Mutating a minibinder against S-adenosylmethionine decarboxylase proenzyme

The target is bacterial S-adenosylmethionine decarboxylase proenzyme: MTDRSHPPRPAGIVTAAHAQTPPPPPSRGSLSLVLGRHLLVDFTGCAPALLDDLEHVRVSLLEAVRRSGATIITHVFHQFSPQGITGVVVIAESHVAIHTWPEHGYAAVDIFTCSPTIRPEPVQECLREAFAAEQSHVALVERGI

The starting binder is: GRKKKITKAEFEAKIQAFLEQKHKEFEKYKGKSKGKHKDFEKKFAEEFDEFLHELLKEYEIVAN

Co-folded model of the target and the binder:
């Protein structure tokens, strides 16, 4: 008989960055493909009505993306039935996506970019206020999200 | 080869069609836990990035 007890679980919850996805980072700048990072910004405790307001979500995300330093090419937003929004903002170097889940007070923003100068902080700041979020979290996910 | 031209409106319509296709997938996650939402978000990000890359490889966006 063997004792295979694991260490006691810490109280924390494993983040997306801790999901232990071992993608090798792109090592060359001339891979002929977009060299990208995915910055995930999650918002919890949001006001459900703000997350299901298509115009509000669109205006808020566009403002956040502009303040992050990105050059916007275009954007498309789609509202699902009975609720929830997915939007994309095409930027010069890739895209930003948002998904809202009003029934859970939850929104997720995915910033996929090959530019090291785009920062998630304006997205956190703008959207925390815009969605009345209680919390927000940023995680870096490389290739393969 | 030379890139084909696509107007901004045509480009947006292609994105809209992609999003409408994802509507069917979104319905599978409706009312599910946050963990299931993460699965949808991850798949969406990967697929949209690939879609966008292929589209911009073929097309140059021009004024409407």
């Amino acid at each position: 008989m063997t004792d295979r007890s694991h260490p006691p679980r810490p109280a924390g919850i494993v983040t997306a960055a801790h999901a232990q996805t071992p993608p090798p980072p792109p090592s060359r700048g001339s891979l002929s493909l977009v060299l990208g990072r995915h910055l995930l910004v999650d918002f919890t405790g949001c006001a459900p009505a703000l997350l299901d307001d298509l115009e509000h979500v669109r205006v808020s995300l566009l403002e956040a993306v502009r303040r992050s330093g990105a050059t916007i090419i275009t954007h498309v937003f789609h509202q699902f039935s009975p609720q929830g929004i997915t939007g994309v903002v095409v930027i010069a170097e890739s895209h930003v996506a948002i998904h809202t889940w009003p029934e859970h007070g939850y929104a997720a923003v995915d910033i996929f970019t090959c530019s090291p100068t785009i920062r998630p902080e304006p997205v956190q700041e703008c959207l925390r206020e815009a969605f009345a979020a209680e919390q927000s979290h940023v995680a870096l996910v490389e290739r393969g999200i | 080869g030379r890139k084909k031209k696509i107007t901004k409106a045509e480009f947006e319509a292609k994105i809209q069609a992609f999003l409408e296709q994802k509507h069917k997938e979104f319905e599978k996650y409706k009312g599910k836990s946050k963990g299931k939402h993460k699965d949808f978000e991850k798949k969406f990000a990967e697929e949209f990035d690939e879609f966008l890359h292929e589209l911009l490889k073929e097309y140059e966006i021009v004024a409407n």

Every structure and outcome here comes from computation, so the rankings reflect predictions and no measured affinity.

1. What happens with L52I, where the binder's Leu52 rests against target Val90, Ser94 and His95? The variant ranks worse, and its position on the target becomes uncertain. Isoleucine is just as hydrophobic but branches nearer the backbone, which may fit this patch less well.

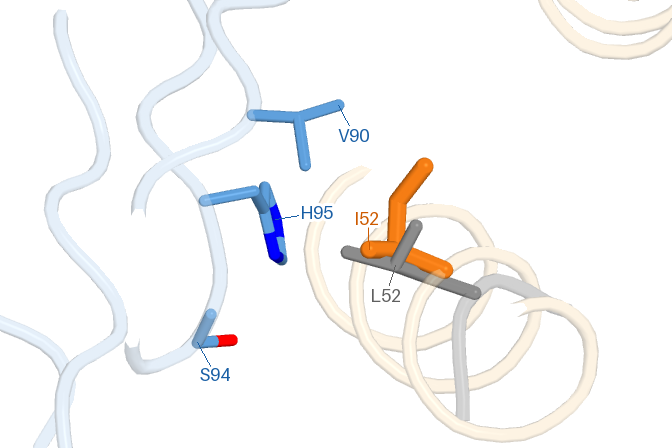
L52I is shown by target Val90, Ser94 and His95, with the old side chain gray, the new one orange and target residues blue. In every panel, a dashed line is a polar contact in that particular model; only those that persist from model to model count as bonds in the text.

2. How does the first helix take two aromatic rings, K8Y and I15F, where Lys8 touches target Thr74 and Ile15 touches target Val76? Predicted affinity decreases sharply, and no reliable complex emerges. The rings may be too bulky against this strand, though either mutation could be responsible.

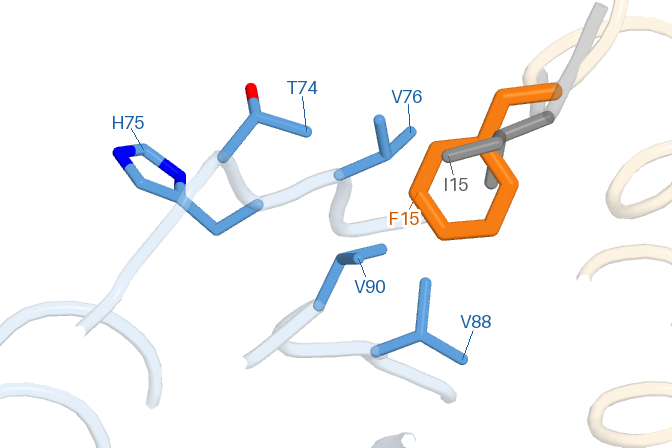
I15F is shown with target Thr74, His75, Val76, Val88 and Val90.

3. What about E12Q with F44H? Glu12 hydrogen-bonds to target Thr74 and touches Val76, while Phe44 lies against target Thr86, Val88, Ala97 and His99. The pair ranks worse, leaving the binder's placement in doubt. One mutation removes a charge and the other makes a ring more polar, but their effects cannot be separated.

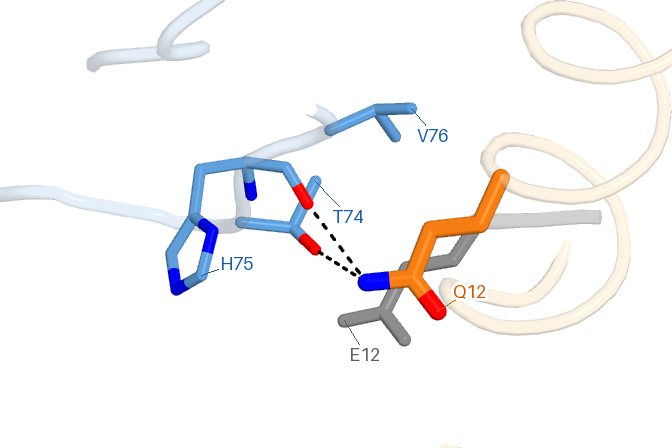
E12Q appears beside target Thr74, His75 and Val76.

4. Phe48 sits on target Val88 and His95, so what does F48N do? It brings a large decrease in predicted affinity, with no dependable docking. A small polar amide probably cannot cover the nonpolar surface that the phenyl ring covers.

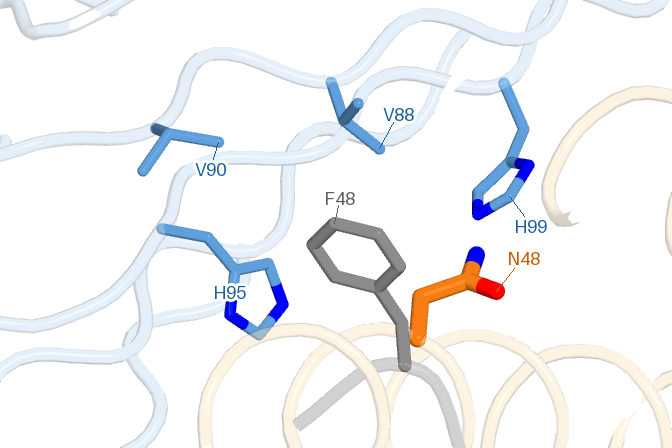
F48N is drawn with target Val88, Val90, His95 and His99.

5. How does K8R fare, keeping the positive charge of a lysine that leans on target Thr74? This variant ranks far worse and cannot be placed with confidence. Arginine's broader tip might be awkward here, but that single contact does not explain so large a drop.

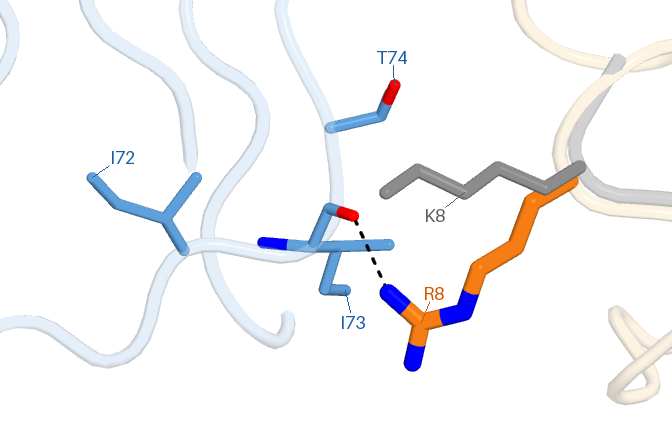
K8R is shown near target Ile72, Ile73 and Thr74.

6. What if F40Q, replacing a ring that touches target Trp101, accompanies L52I at the Val90, Ser94 and His95 patch of the target? Predicted affinity decreases, and the arrangement of the complex is unclear. Since L52I ranks worse by itself, this says little about Gln40.

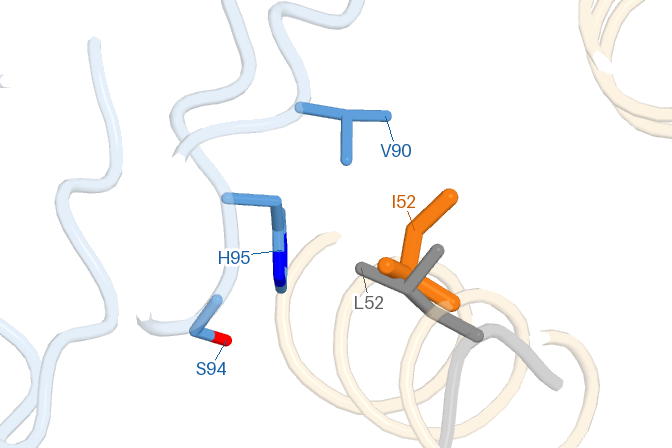
L52I appears with target Val90, Ser94 and His95.

7. His23 hydrogen-bonds to target His78 and touches target Phe80; what follows from H23D? The variant ranks better and becomes the current lead. Asp23 keeps both interactions and adds a hydrogen bond to the backbone of target Ser81, plausibly because a short side chain with an oxygen acceptor suits the edge of this loop. The binder also shifts: Lys8 reaches target Ile73, and Leu19 trades target Val76 for Thr86.

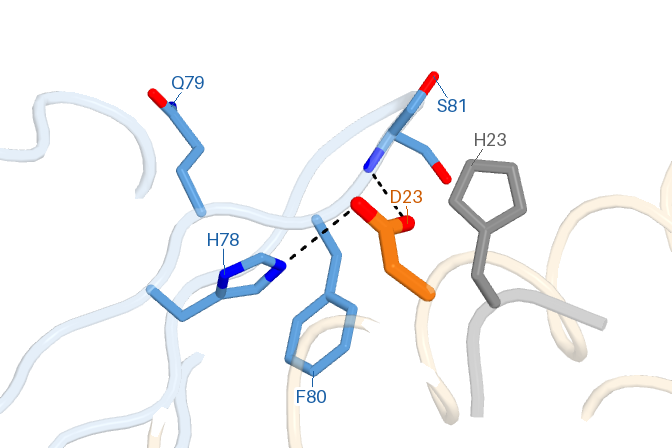
H23D is shown, with the designs superposed, by target His78, Gln79, Phe80 and Ser81.

8. With Leu19 now against target His78 and Thr86, what is the effect of L19T? Predicted affinity falls steeply. Thr19 reaches only His78, the binder moves, and although contacts form elsewhere, the hydrogen bonds from Gln16 to target His78 and Asp23 to target Ser81 disappear. Threonine is probably too short to fill the space that leucine occupies.

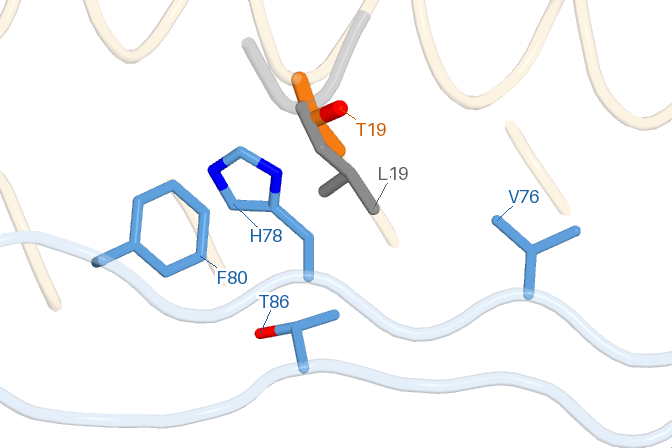
L19T is drawn with target Val76, His78, Phe80 and Thr86.

9. What comes of exchanging two glutamates for hydrophobic residues, E12F and E20L? Glu12 lies against target Val76, and Glu20 only grazes target His78. The result ranks far worse, without a trustworthy model of the complex. Phe12 may crowd the strand and cannot hydrogen-bond to target Thr74, but Leu20 could share the blame.

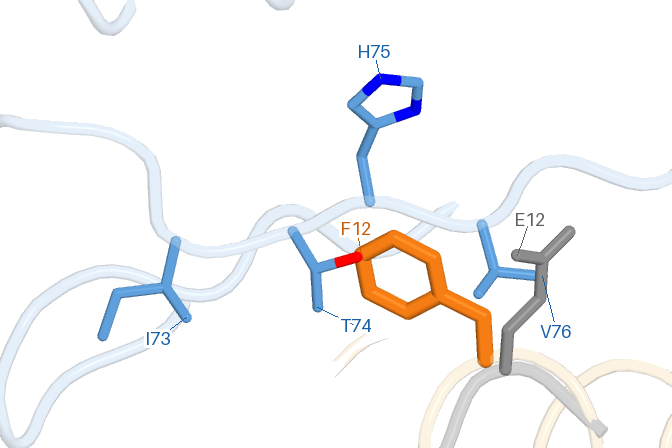
E12F appears beside target Ile73, Thr74, His75 and Val76.

10. How about L19Y with E41D? Leu19 contacts target His78 and Thr86, while Glu41 hydrogen-bonds to target Trp101 near the like-charged Glu103. The decrease in predicted affinity is large. Tyr19 adds a contact with target Val76, but the shorter Asp41 scarcely reaches Trp101, and Asp23 loses its bond to target Ser81. Those two lost hydrogen bonds may outweigh the extra packing.

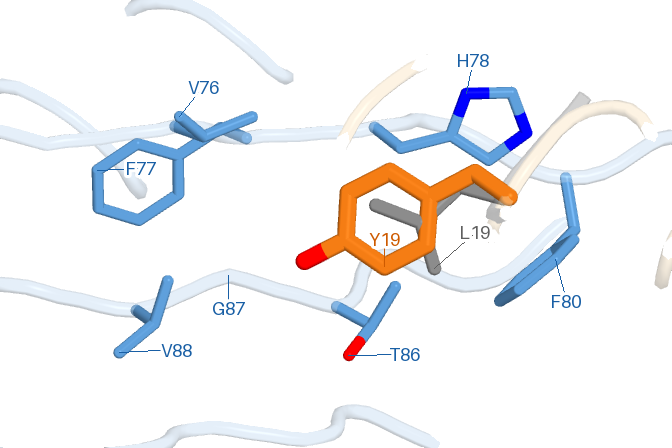
L19Y is shown among target Val76, Phe77, His78, Phe80, Thr86, Gly87 and Val88.

11. What happens when L19F enlarges the leucine on target His78 and Thr86, and F48D replaces the ring on target Thr86, Val88 and His99? The variant ranks far worse and finds no convincing position. Burying a carboxylate against valine is a likely cost, in keeping with F48N, though Phe19 is not tested alone.

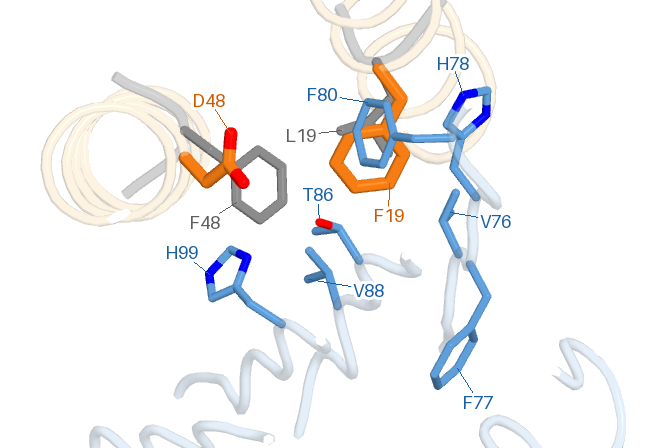
L19F and F48D are drawn with target Val76, Phe77, His78, Phe80, Thr86, Val88 and His99.

12. What does K8Y do alongside I61M? Lys8 touches target Ile73 and Thr74 and hydrogen-bonds to the Ile73 backbone; Ile61, on a binder strand, meets target Ile73 and Val90. Predicted affinity drops greatly, and the docking is unreliable. Both mutations reshape the packing around Ile73, and either might disrupt it.

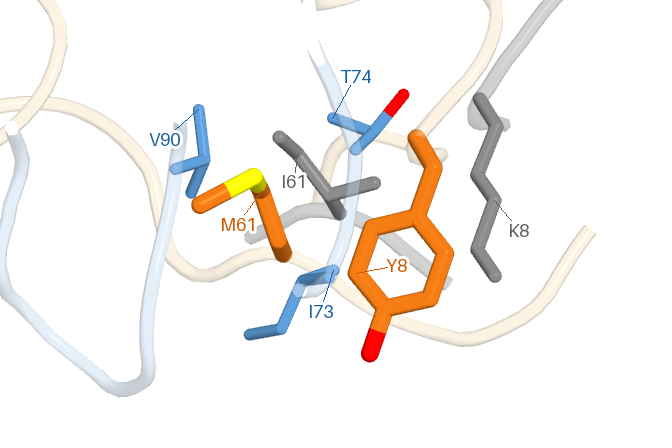
K8Y and I61M appear with target Ile73, Thr74 and Val90.

13. Lys43 has no lasting contact with the target, while Phe48 covers target Thr86, Val88 and His99; how do K43R and F48Y rank? Far worse, with the binder's location unresolved. Tyrosine's hydroxyl may lack room or a partner in this spot, which makes it the likelier cause, although Arg43 cannot be excluded.

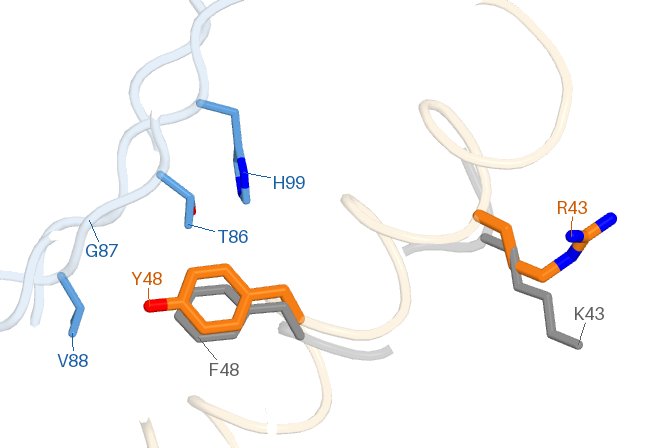
F48Y and K43R are shown with target Thr86, Gly87, Val88 and His99.

14. What about K8E with F44H, given that Lys8 engages target Ile73 and Thr74, and Phe44 now touches target Phe80, Thr86 and His99? Predicted affinity increases, and both mutations join the current lead. Glu8 only brushes its neighbors and His44 makes no persistent contact, so their own interactions do not explain the gain. Elsewhere, Ala45 meets target Trp101 and Asp49 hydrogen-bonds to target His99, suggesting that the second helix settles differently. F44H ranks worse with E12Q in variant 3, so context seems to matter.

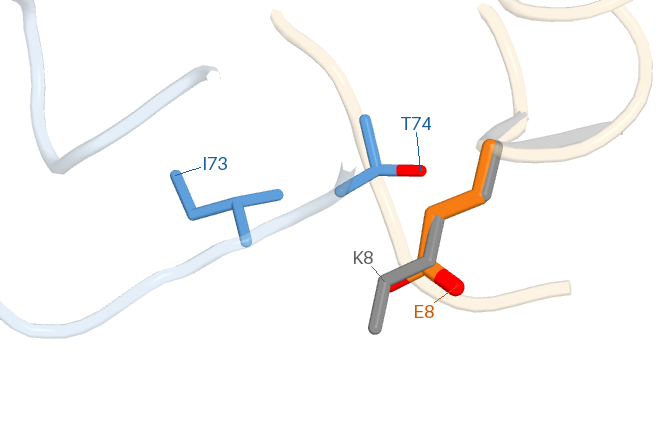
K8E is shown, with the designs superposed, by target Ile73 and Thr74.

15. Gln16 and Asp23 both hydrogen-bond to target His78, and Asp23 also engages target Phe80 and Ser81, so what do Q16L and D23N do? The ranking is essentially unchanged, and the current lead stays. Both bonds to His78 go, as does that from Glu12 to target Thr74, but Asn23 keeps the Ser81 backbone bond. New packing by Leu16 on target Val76 and His78, and by Phe11 on target Val76 and Val88, may compensate.

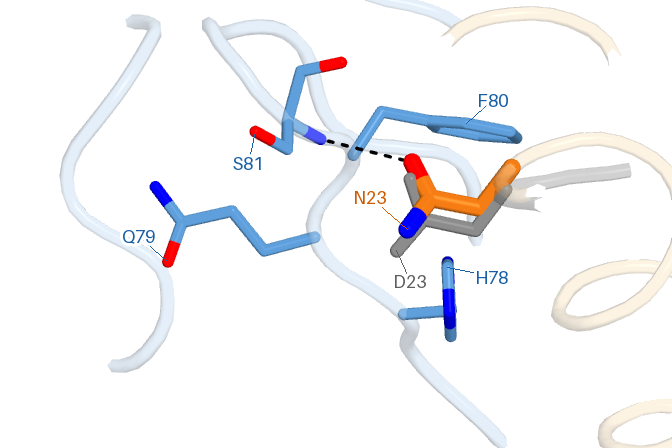
D23N is drawn with target His78, Gln79, Phe80 and Ser81.

16. How does the second helix respond to D49M and L56Y? Asp49 hydrogen-bonds to target His99 near the like-charged Asp110, and Leu56 rests on target His95. The variant ranks far worse, with no clear binding position. Methionine would relieve any repulsion but gives up the hydrogen bond, and tyrosine may crowd His95; neither effect is isolated.

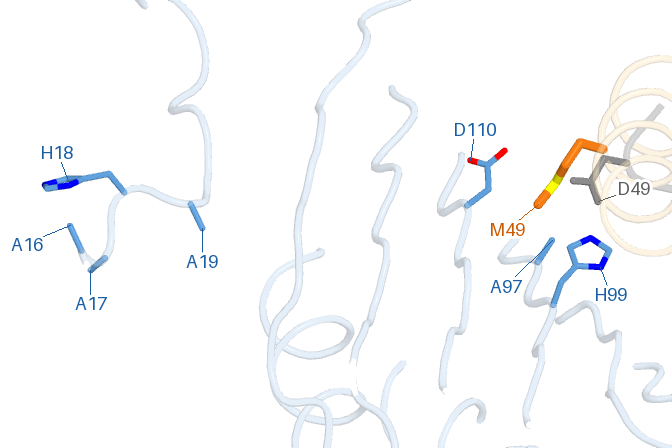
D49M appears with target Ala16, Ala17, His18, Ala19, Ala97, His99 and Asp110.

17. What does the charge reversal E20R do to a residue that just skims target His78? Predicted affinity holds about level, so Glu20 remains. Arg20 is equally peripheral, which probably makes its charge unimportant, and a new contact between Gln16 and target Val76 brings no evident benefit.

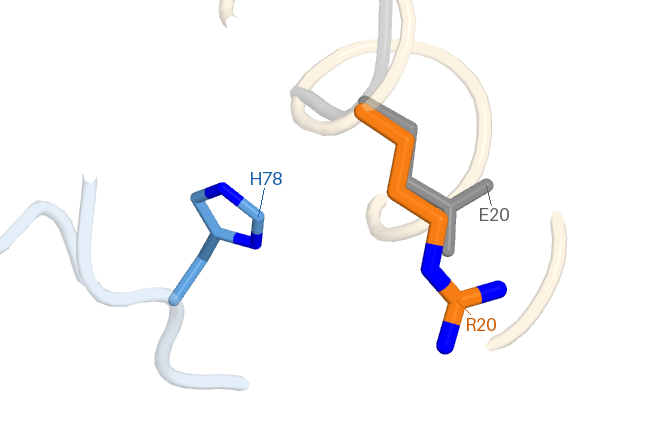
E20R is shown beside target His78.

18. What if I15V trims the side chain on target Val76 while A45M lengthens the one on target His99 and Trp101? This variant ranks better and takes over as the current lead. Both residues keep their partners, while Asp49 loses its hydrogen bond to target His99. Flexible methionine may cover the two rings more fully than alanine, though Val15 could also contribute.

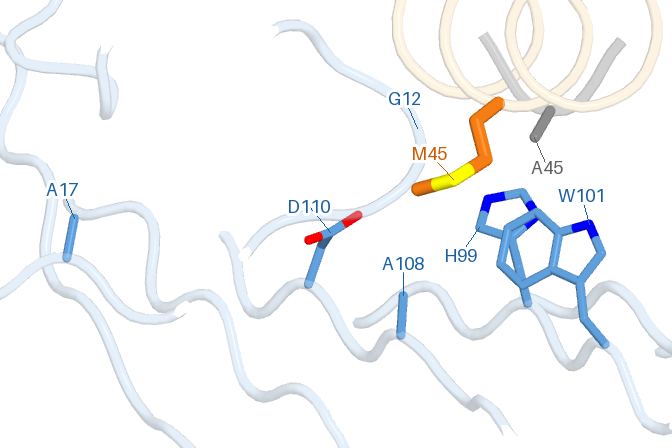
A45M is drawn among target Gly12, Ala17, His99, Trp101, Ala108 and Asp110.

19. Asp49 now makes only glancing contact with target Phe112, and Leu52 lies on target Val88 and His95; what comes of D49E with L52D? Predicted affinity decreases greatly. Glu49 hydrogen-bonds to target His99 and Asp52 to target His95, but Glu49 sits near the negative target Asp110 and the Val88 contact at position 52 is gone. Repulsion and lost nonpolar packing probably outweigh the new bonds.

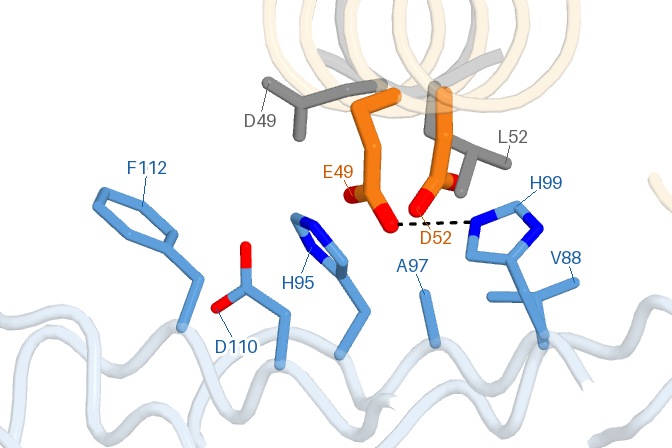
L52D and D49E are shown with target Val88, His95, Ala97, His99, Asp110 and Phe112.

The best design overall is variant 18, carrying K8E, I15V, H23D, F44H and A45M. It ranks far better than the start, and its interface is predicted with confidence.

Its sequence is: GRKKKITEAEFEAKVQAFLEQKDKEFEKYKGKSKGKHKDFEKKHMEEFDEFLHELLKEYEIVAN

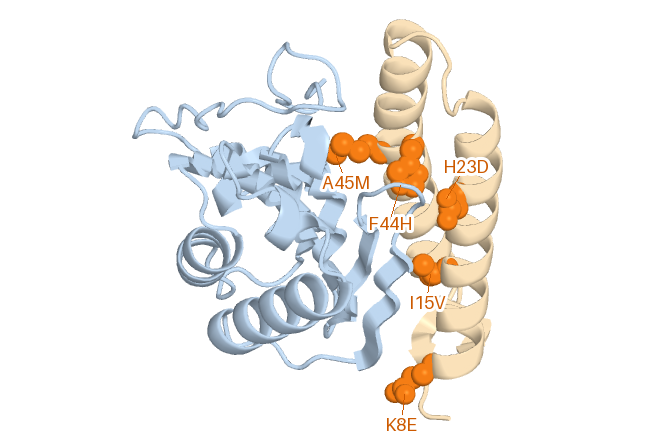
The whole final complex shows the target in pale blue, the binder in pale orange and the side chains that differ from the start as orange spheres.

What, then, does this target want? The predictions favor closely fitted hydrophobic side chains across its strands: binder Phe48 on target Thr86, Gly87, Val88 and His99, Leu52 on target Val88 and His95, and Leu19 on target His78, Phe80 and Thr86. Single mutations support all three choices. Binder Phe11 and Ile61 cover target Val90, Val15 meets target Val76, and Met45 lies on target His99 and Trp101, though their separate contributions are untested.

Around this core, the predictions favor a short acceptor, aspartate or perhaps asparagine, at binder position 23 for the target's Ser81 backbone. In the final model, binder Glu12, Gln16, Glu41 and His44 hydrogen-bond to target Thr74, His78, Trp101 and Thr86, respectively. Position 20 accepts either charge.

The predictions disfavor polar replacements at binder position 48, isoleucine at 52, threonine at 19 and arginine at 8. With less certainty, because the mutations come in pairs, they also disfavor aromatic rings at 8, 12, 15, 19 and 56, and acids that displace nonpolar packing or approach target Asp110, even when new hydrogen bonds form.